A histidine is the only aromatic residue in this site on acyl carrier protein. It sits on a helix among alanines, a leucine and acidic side chains, facing a nanobody whose residues are numbered sequentially here.

The target sequence is: MNREQIFALICAHLADELEVNPGAIRESTRFKEDLEADSLDLYTLVQELEDNCAVKISDEQAAKILTVGEAVEFVLANSAHVDRSQQPPARTSQGSDPE

The starting nanobody is: QVKLEESGGGLVQAGGSLRLSCAASGRTFDILITGWFRQTPGKERELVAAIYRIGGYTHYADSVKGRFTISRDNAKSTVYLQMNSLKPEDTAVYYCAASTRESFGFYWGPGTQVTVSS

The predicted pose of the binder on its target:
Amino acid sequence: MNREQIFALICAHLADELEVNPGAIRESTRFKEDLEADSLDLYTLVQELEDNCAVKISDEQAAKILTVGEAVEFVLANSAHVDRSQQPPARTSQGSDPE
Amino acid sequence: QVKLEESGGGLVQAGGSLRLSCAASGRTFDILITGWFRQTPGKERELVAAIYRIGGYTHYADSVKGRFTISRDNAKSTVYLQMNSLKPEDTAVYYCAASTRESFGFYWGPGTQVTVSS
């Protein structure tokens, strides 16, 4: 997946979880200050990142994920960790086409 | 699982219109976002338009705002892209894509060619 696709995915999950307008979300958007995410929402976000990237996120790492852009960077960095999850079978896609 | 199938592509003159359809089957109730991406040879896929489950919110790339409209018919599990005032620069393969809560990634359709002649 490329950066635009990861951003769209994160926005879709945030919008559904927090009931916010995804069109207002930017990479600079802060979960707590701008989206008013509470501790349960942030815990849920961290759990989703762990589940989707097949990694554990330490409390120290979680403390550094404060904006949507930082979550995108985390997924980008950890997509390479789980090769199979970034390239599902595609009928028509080639090389640069994620599923 | 979600399966997507596009239709409605073809050849059209500049200034013309096309309507693309994306029919979804499988666990369509779980879809959080359906989007249209387009790709020209040698370039990355770019997001053109998206429609979200929550609130029916929509998003458009700046290059298509005011010309393209994304809409959804939940009874038919189908998302449409109405493309008006088409330009040669809109020529691309258009892909429907959808994501669910349970899979962090997109399910992709096979793509449909749109060709806009000058």

All structures here are computed, and every effect on binding is a judgement drawn from a modelled interface rather than a measurement.

At the start, the binder's CDR1 lies against target A12, H13 and D16, while CDR2 reaches the region from E19 to P22. CDR3 touches L9 and its neighbours, and the framework meets the target's N-terminal end. Each mutant is compared with the reference, the best design so far.

## Mutant 1

I54->H + Y57->I gives a far poorer predicted binder. In CDR2, I54 rests on target A15 and E19, and Y57 on N21 and P22. The mutant has no reliable pose. A more polar side chain at 54 or the missing ring at 57 could be responsible.

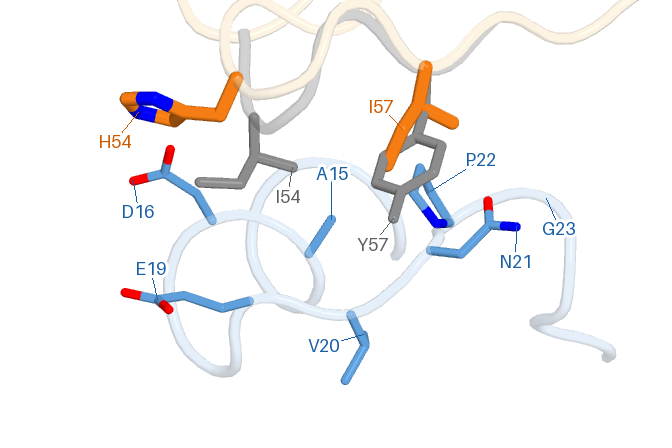
I54->H + Y57->I is overlaid on the reference pose near target A15, E19, N21 and P22, with old side chains gray, new ones orange and target residues blue. Throughout, dashed lines are the polar contacts of just the one model drawn; the text follows the consensus of the predictions, so the two can differ.

## Mutant 2

With L32->P, the nanobody is a much poorer predicted binder. This CDR1 leucine covers target A12, H13 and D16, and with proline the complex cannot be modelled confidently. Proline has less reach and restricts the backbone, so it may disturb both the packing and the loop.

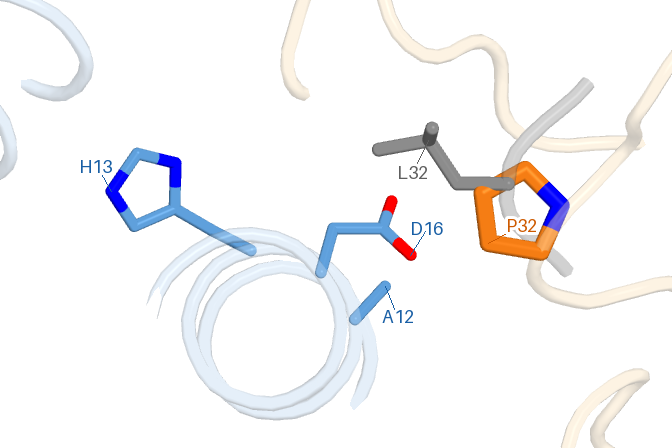
L32->P is shown beside target A12, H13 and D16.

## Mutant 3

Y52->A + F106->I is a far poorer predicted binder. Y52 in CDR2 lies against target A12 and P22, and F106 in CDR3 against Q5 and L9. No dependable pose remains. Both substitutions remove a broad aromatic surface, and their effects cannot be separated here.

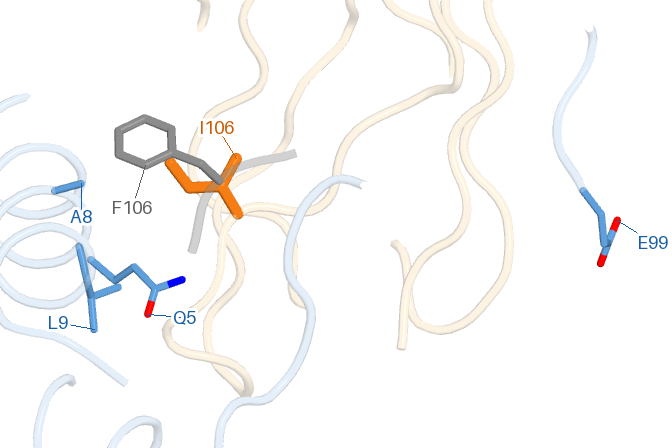
F106->I is shown with target Q5, A8 and L9.

## Mutant 4

G105->Y yields a better predicted binder and becomes the reference. This CDR3 position only grazes target M1 and L9, whether it holds glycine or tyrosine, so the contacts do not explain the gain. Replacing a flexible glycine might steady the loop between the binder's F104 and F106.

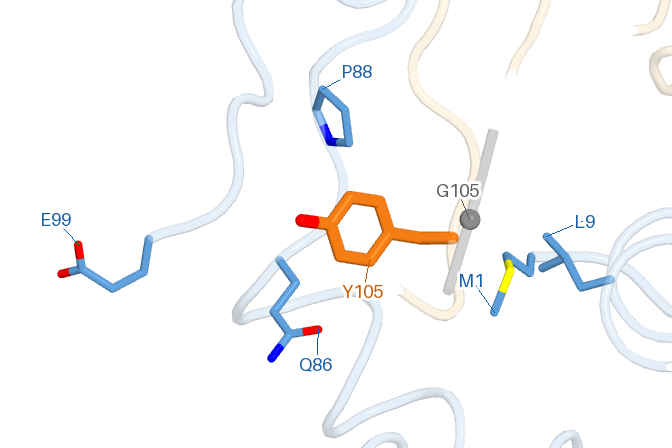
G105->Y is shown near target M1 and L9.

## Mutant 5

Y52->M on its own makes a much poorer predicted binder. The tyrosine's packing against target A12 and P22 gives way to an uncertain pose. Methionine is hydrophobic but flexible, which suggests that these compact target residues are better matched by a rigid, flat ring.

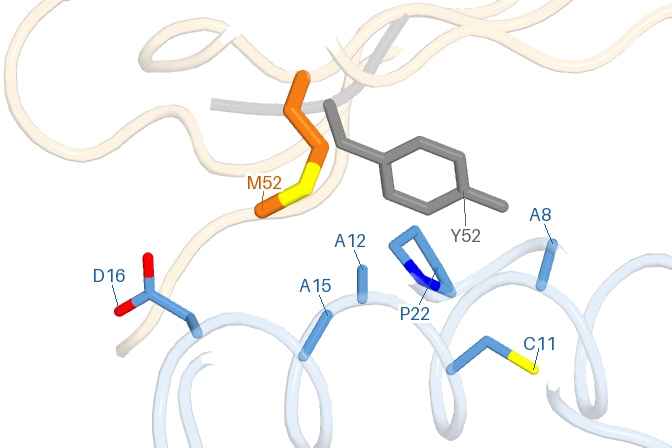
Y52->M is overlaid on the reference pose near target A12 and P22.

## Mutant 6

The S99->D mutant is a far poorer predicted binder. The CDR3 serine makes only glancing contact with target L9 and H13, yet aspartate leaves no credible pose. A negative charge probably sits badly beside a leucine on an already acidic protein.

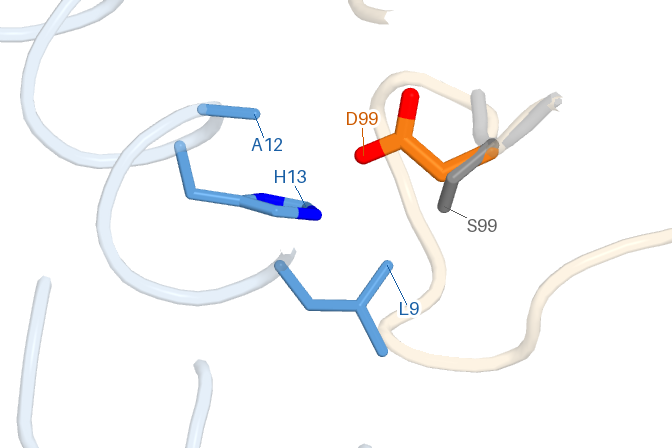
S99->D is overlaid on the reference pose near target L9, A12 and H13.

## Mutant 7

Y52->D also produces a much poorer predicted binder, with no settled pose. Aspartate is short and charged, so it is unlikely to replace the ring's cover over the nonpolar target residues A12 and P22.

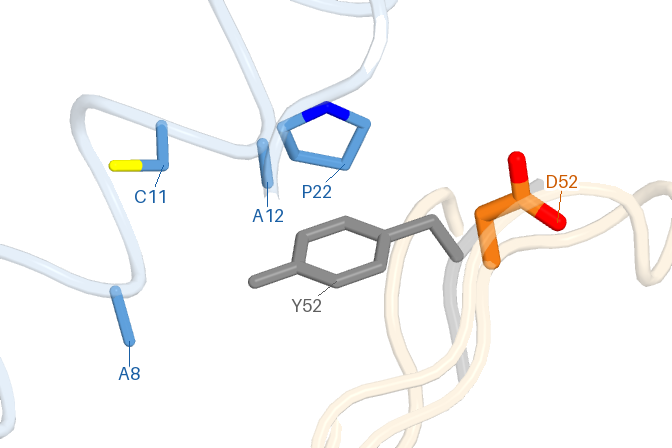
Y52->D is overlaid on the reference pose near target A12 and P22.

## Mutant 8

I54->M leaves the nanobody a far poorer predicted binder. The isoleucine touches target A15 and E19, whereas the methionine version cannot be placed reliably. Both are hydrophobic, so the compact, branched shape of isoleucine may be what matters.

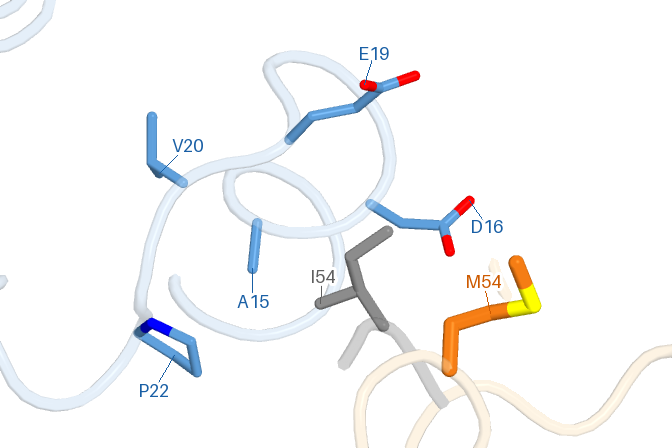
I54->M is overlaid on the reference pose near target A15 and E19.

## Mutant 9

I54->L is likewise a much poorer predicted binder, and its pose is uncertain. Leucine has the same size as isoleucine but branches one carbon farther out. The fit against target A15 and E19, or the shape of CDR2 itself, seems to favor branching next to the backbone.

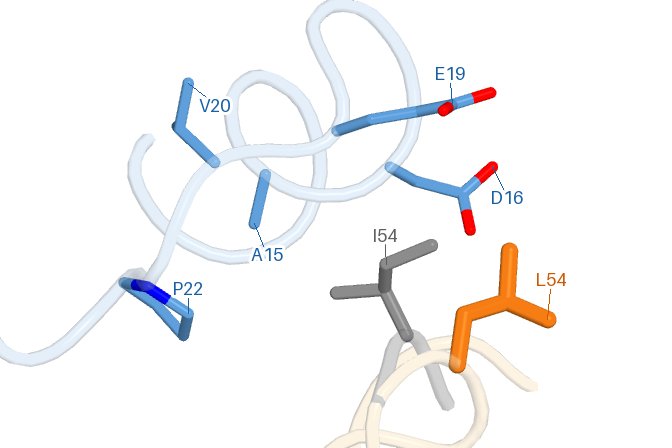
I54->L is overlaid on the reference pose near target A15 and E19.

## Mutant 10

L32->W + Y57->W results in a far poorer predicted binder. The tryptophans keep the old partners: target A12, H13 and D16 for position 32, and N21 and P22 for position 57.

The pose shifts, however. Binder Y52 gains contact with target C11, but hydrogen bonds disappear between binder E44 and target N2, and between the binder's S103 backbone and target H13. The added bulk may displace the nanobody, showing how a mutant can keep its local contacts and still suffer elsewhere.

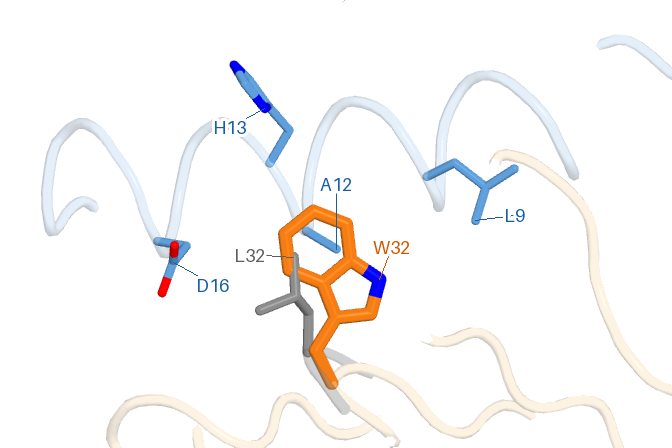
L32->W is shown beside target A12, H13 and D16.

## Mutant 11

Combining L32->I + Y105->L gives a much poorer predicted binder that lacks a trustworthy pose. One substitution reshapes the side chain over target A12, H13 and D16. The other removes the helpful tyrosine that brushes M1 and L9. Either could account for the decline.

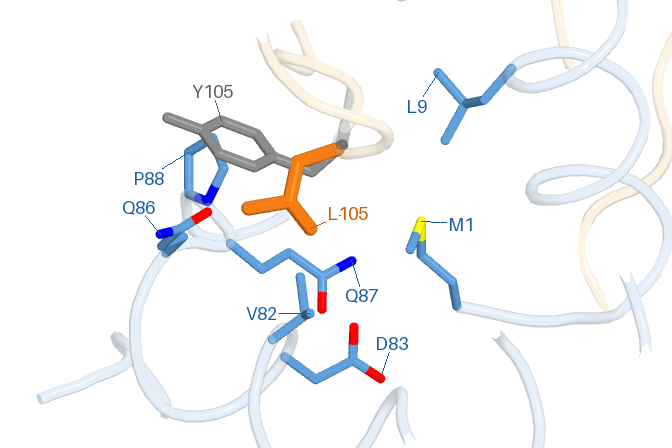
Y105->L is overlaid on the reference pose near target M1 and L9.

## Mutant 12

Y52->I + Y57->F is a far poorer predicted binder. Both tyrosines contact target P22, and the mutant finds no convincing placement. Losing the ring at 52 fits the earlier results there, so this says little about the hydroxyl removed at 57.

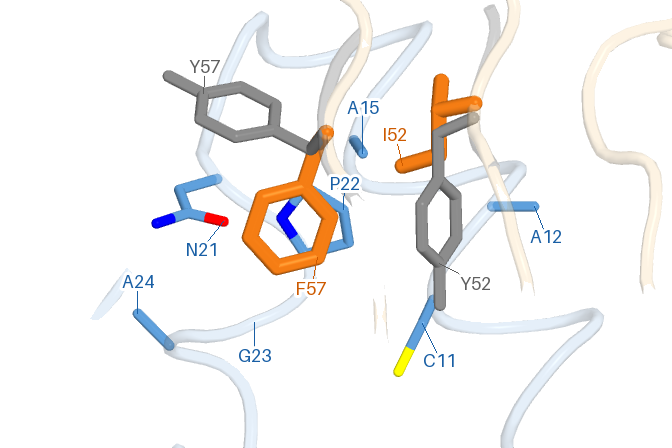
Y52->I + Y57->F is overlaid on the reference pose near target A12, N21 and P22.

## Mutant 13

I33->M + S99->K makes a better predicted binder, and both substitutions join Y105 in the reference. In CDR1, M33 touches target A12 just as isoleucine does. Where serine hardly reaches the target, K99 lies along L9 and A12 and forms a salt bridge with E48. Lysine plausibly suits this spot because its hydrocarbon stem crosses nonpolar surface before its charged tip meets the acid.

The pose moves, bringing binder E44, F104 and F106 against target N2, E48 and A8, respectively. Binder L32 leaves target A12 and H13, and the S103 backbone loses its hydrogen bond to H13. This pair alone cannot show which substitution deserves the credit.

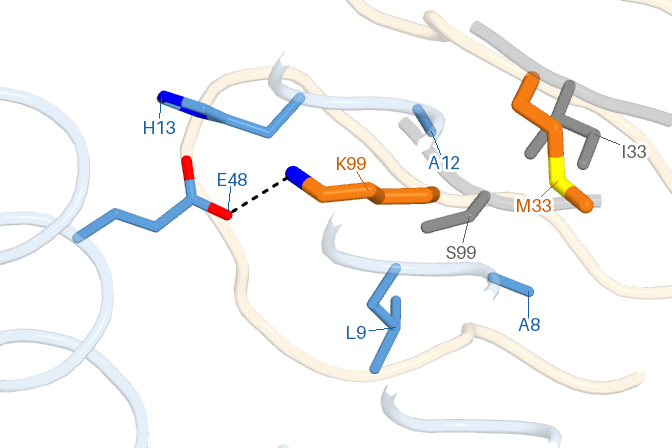
I33->M + S99->K is shown with target L9, A12, H13 and E48.

## Mutant 14

A better predicted binder comes from E102->G, which is carried forward. The CDR3 glutamate has no stable partner, whereas glycine makes a backbone hydrogen bond to target N52. Its flexibility may let the loop approach, and removing a negative charge may also help near an acidic surface. The gain comes despite the loss of the salt bridge from binder R53 to target D16.

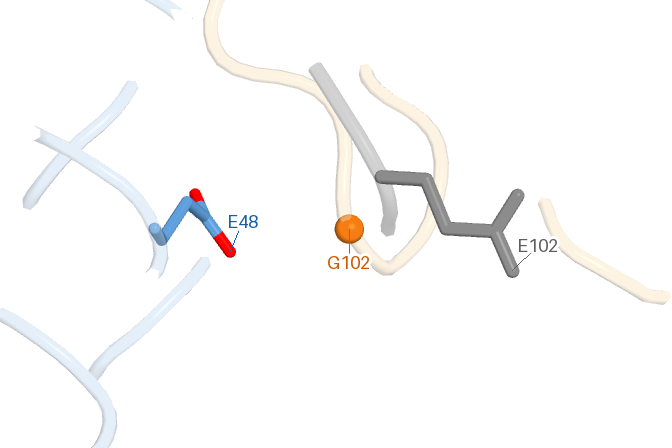
E102->G is shown near target E48.

## Mutant 15

L32->R + F104->H is a much poorer predicted binder, with no well-defined pose. In the reference, L32 touches only target D16. F104 nestles among target M1, I6, L9, I10, E48, L49, N52 and V75, and its backbone hydrogen-bonds to N52. Histidine is probably too polar for this largely hydrophobic pocket, although the arginine may share the blame.

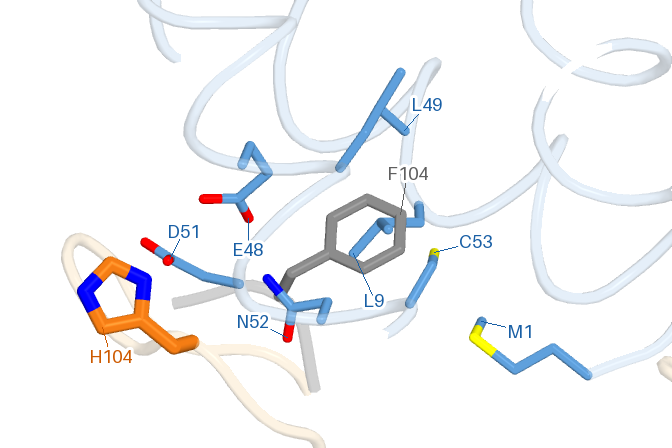
F104->H is shown with target M1, L9, E48, L49 and N52.

## Mutant 16

Made alone, F106->I gives a far poorer predicted binder. The phenylalanine spans target Q5, A8 and L9, and the complex becomes uncertain without it. A flat ring likely covers this stretch of helix better than a smaller, branched side chain can.

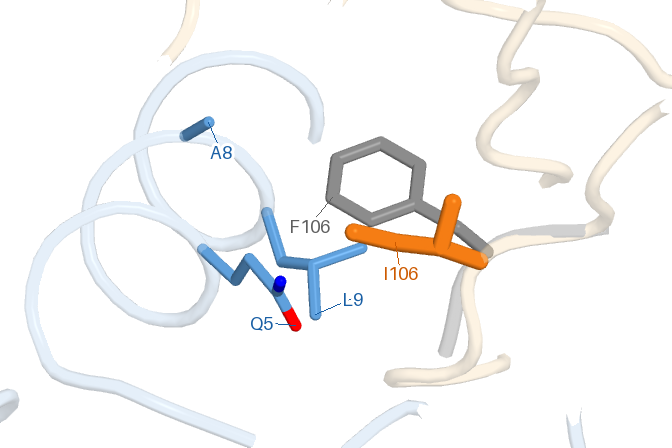
F106->I is overlaid on the reference pose near target Q5, A8 and L9.

## Mutant 17

With R101->Q + F104->T, the design is a much poorer predicted binder. In CDR3, neutral Q101 loses the arginine's salt bridge to target D16 and finds no steady partner. T104 touches only the polar target residues E48, D51 and N52, giving up the hydrophobic contacts and the backbone hydrogen bond. Binder R53 regains its bridge to D16, but that evidently does not offset the combined losses.

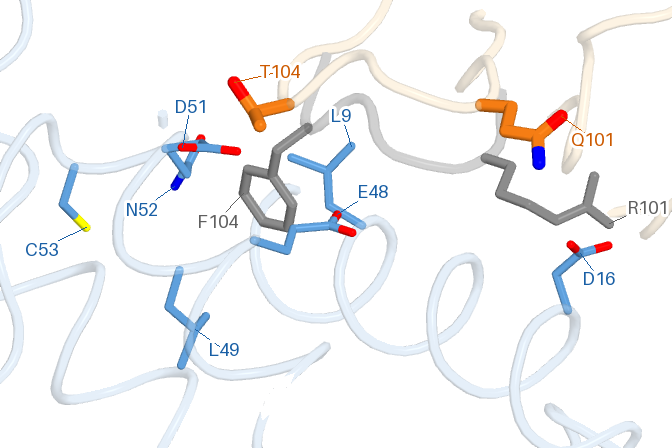
R101->Q + F104->T is shown with target L9, D16, E48, D51 and N52.

## Mutant 18

K99->R turns the reference into a far poorer predicted binder. Arginine keeps the salt bridge to target E48 and the contact with L9, adding a hydrogen bond to the L9 backbone. It loses lysine's packing on A12 and H13, and the pose shifts, with binder R53 reaching target D16 and binder Y57 reaching V20. Positive charge alone appears insufficient, perhaps because arginine's broad tip fits less well than lysine's slender one.

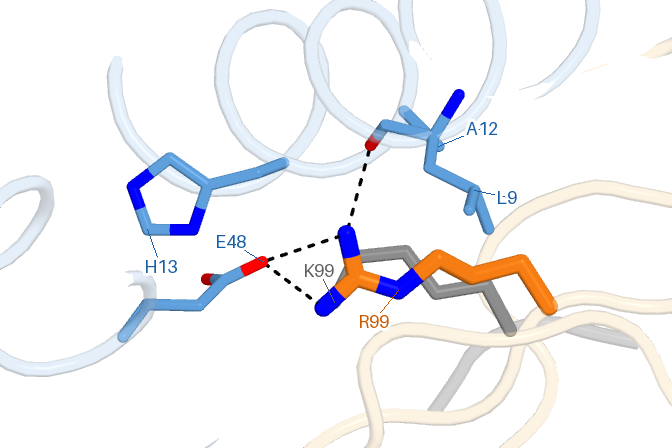
K99->R is shown with target L9, A12, H13 and E48.

## Mutant 19

The reversion K99->S is a much poorer predicted binder. Serine only skims target L9 and A12 and cannot bridge to E48. As the pose shifts, binder L32 and S103 recover their earlier contacts, while F104 loses target M1 and I6. Because M33 is still present, this isolates the value of K99 in the current design, where it may also help seat F104.

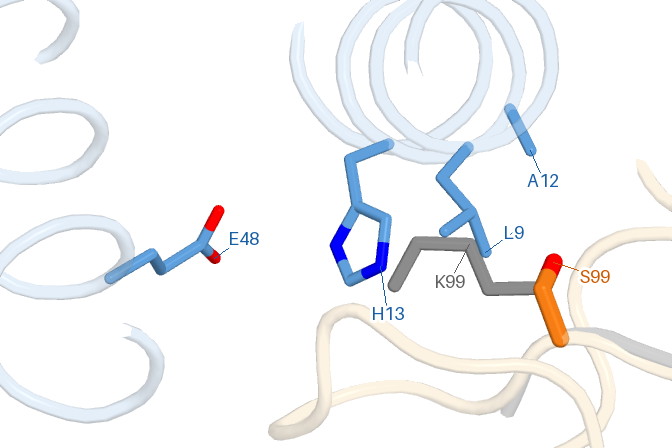
K99->S is shown with target L9, A12, H13 and E48.

## What the target asks of a binder

The best design is mutant 14, carrying I33->M + S99->K + E102->G + G105->Y. It is a far better predicted binder than the start, with a confidently modelled interface.

Its sequence is: QVKLEESGGGLVQAGGSLRLSCAASGRTFDILMTGWFRQTPGKERELVAAIYRIGGYTHYADSVKGRFTISRDNAKSTVYLQMNSLKPEDTAVYYCAAKTRGSFYFYWGPGTQVTVSS

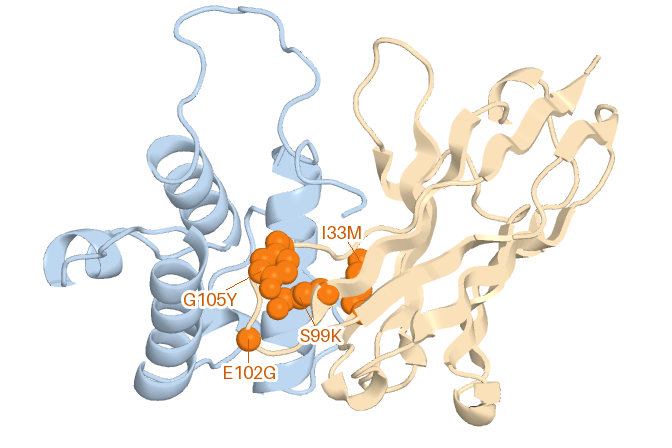
The final complex is shown with the target pale blue, the binder pale orange and side chains that differ from the start as orange spheres.

The predictions favor an interface centred on CDR3. K99 supplies a slender, positive side chain that crosses target L9, A12 and H13 to reach E48, and G102 brings its backbone to target N52. F106 covers the target helix with a ring, while tyrosine is preferred to glycine at 105 for reasons the contacts leave open. F104 in the hydrophobic pocket and R101 against target D16 look worth keeping, though neither is changed alone.

Outside CDR3, the predictions favor the Y52 ring over target A12 and P22, and isoleucine specifically at 54. L32, M33 and Y57 are sensible to retain on weaker evidence. They disfavor proline at 32, aspartate, serine or arginine at 99, and the non-aromatic replacements tried at 52 and 106. Even swaps that preserve charge or hydrophobicity can be costly, so side-chain shape deserves as much care as chemistry.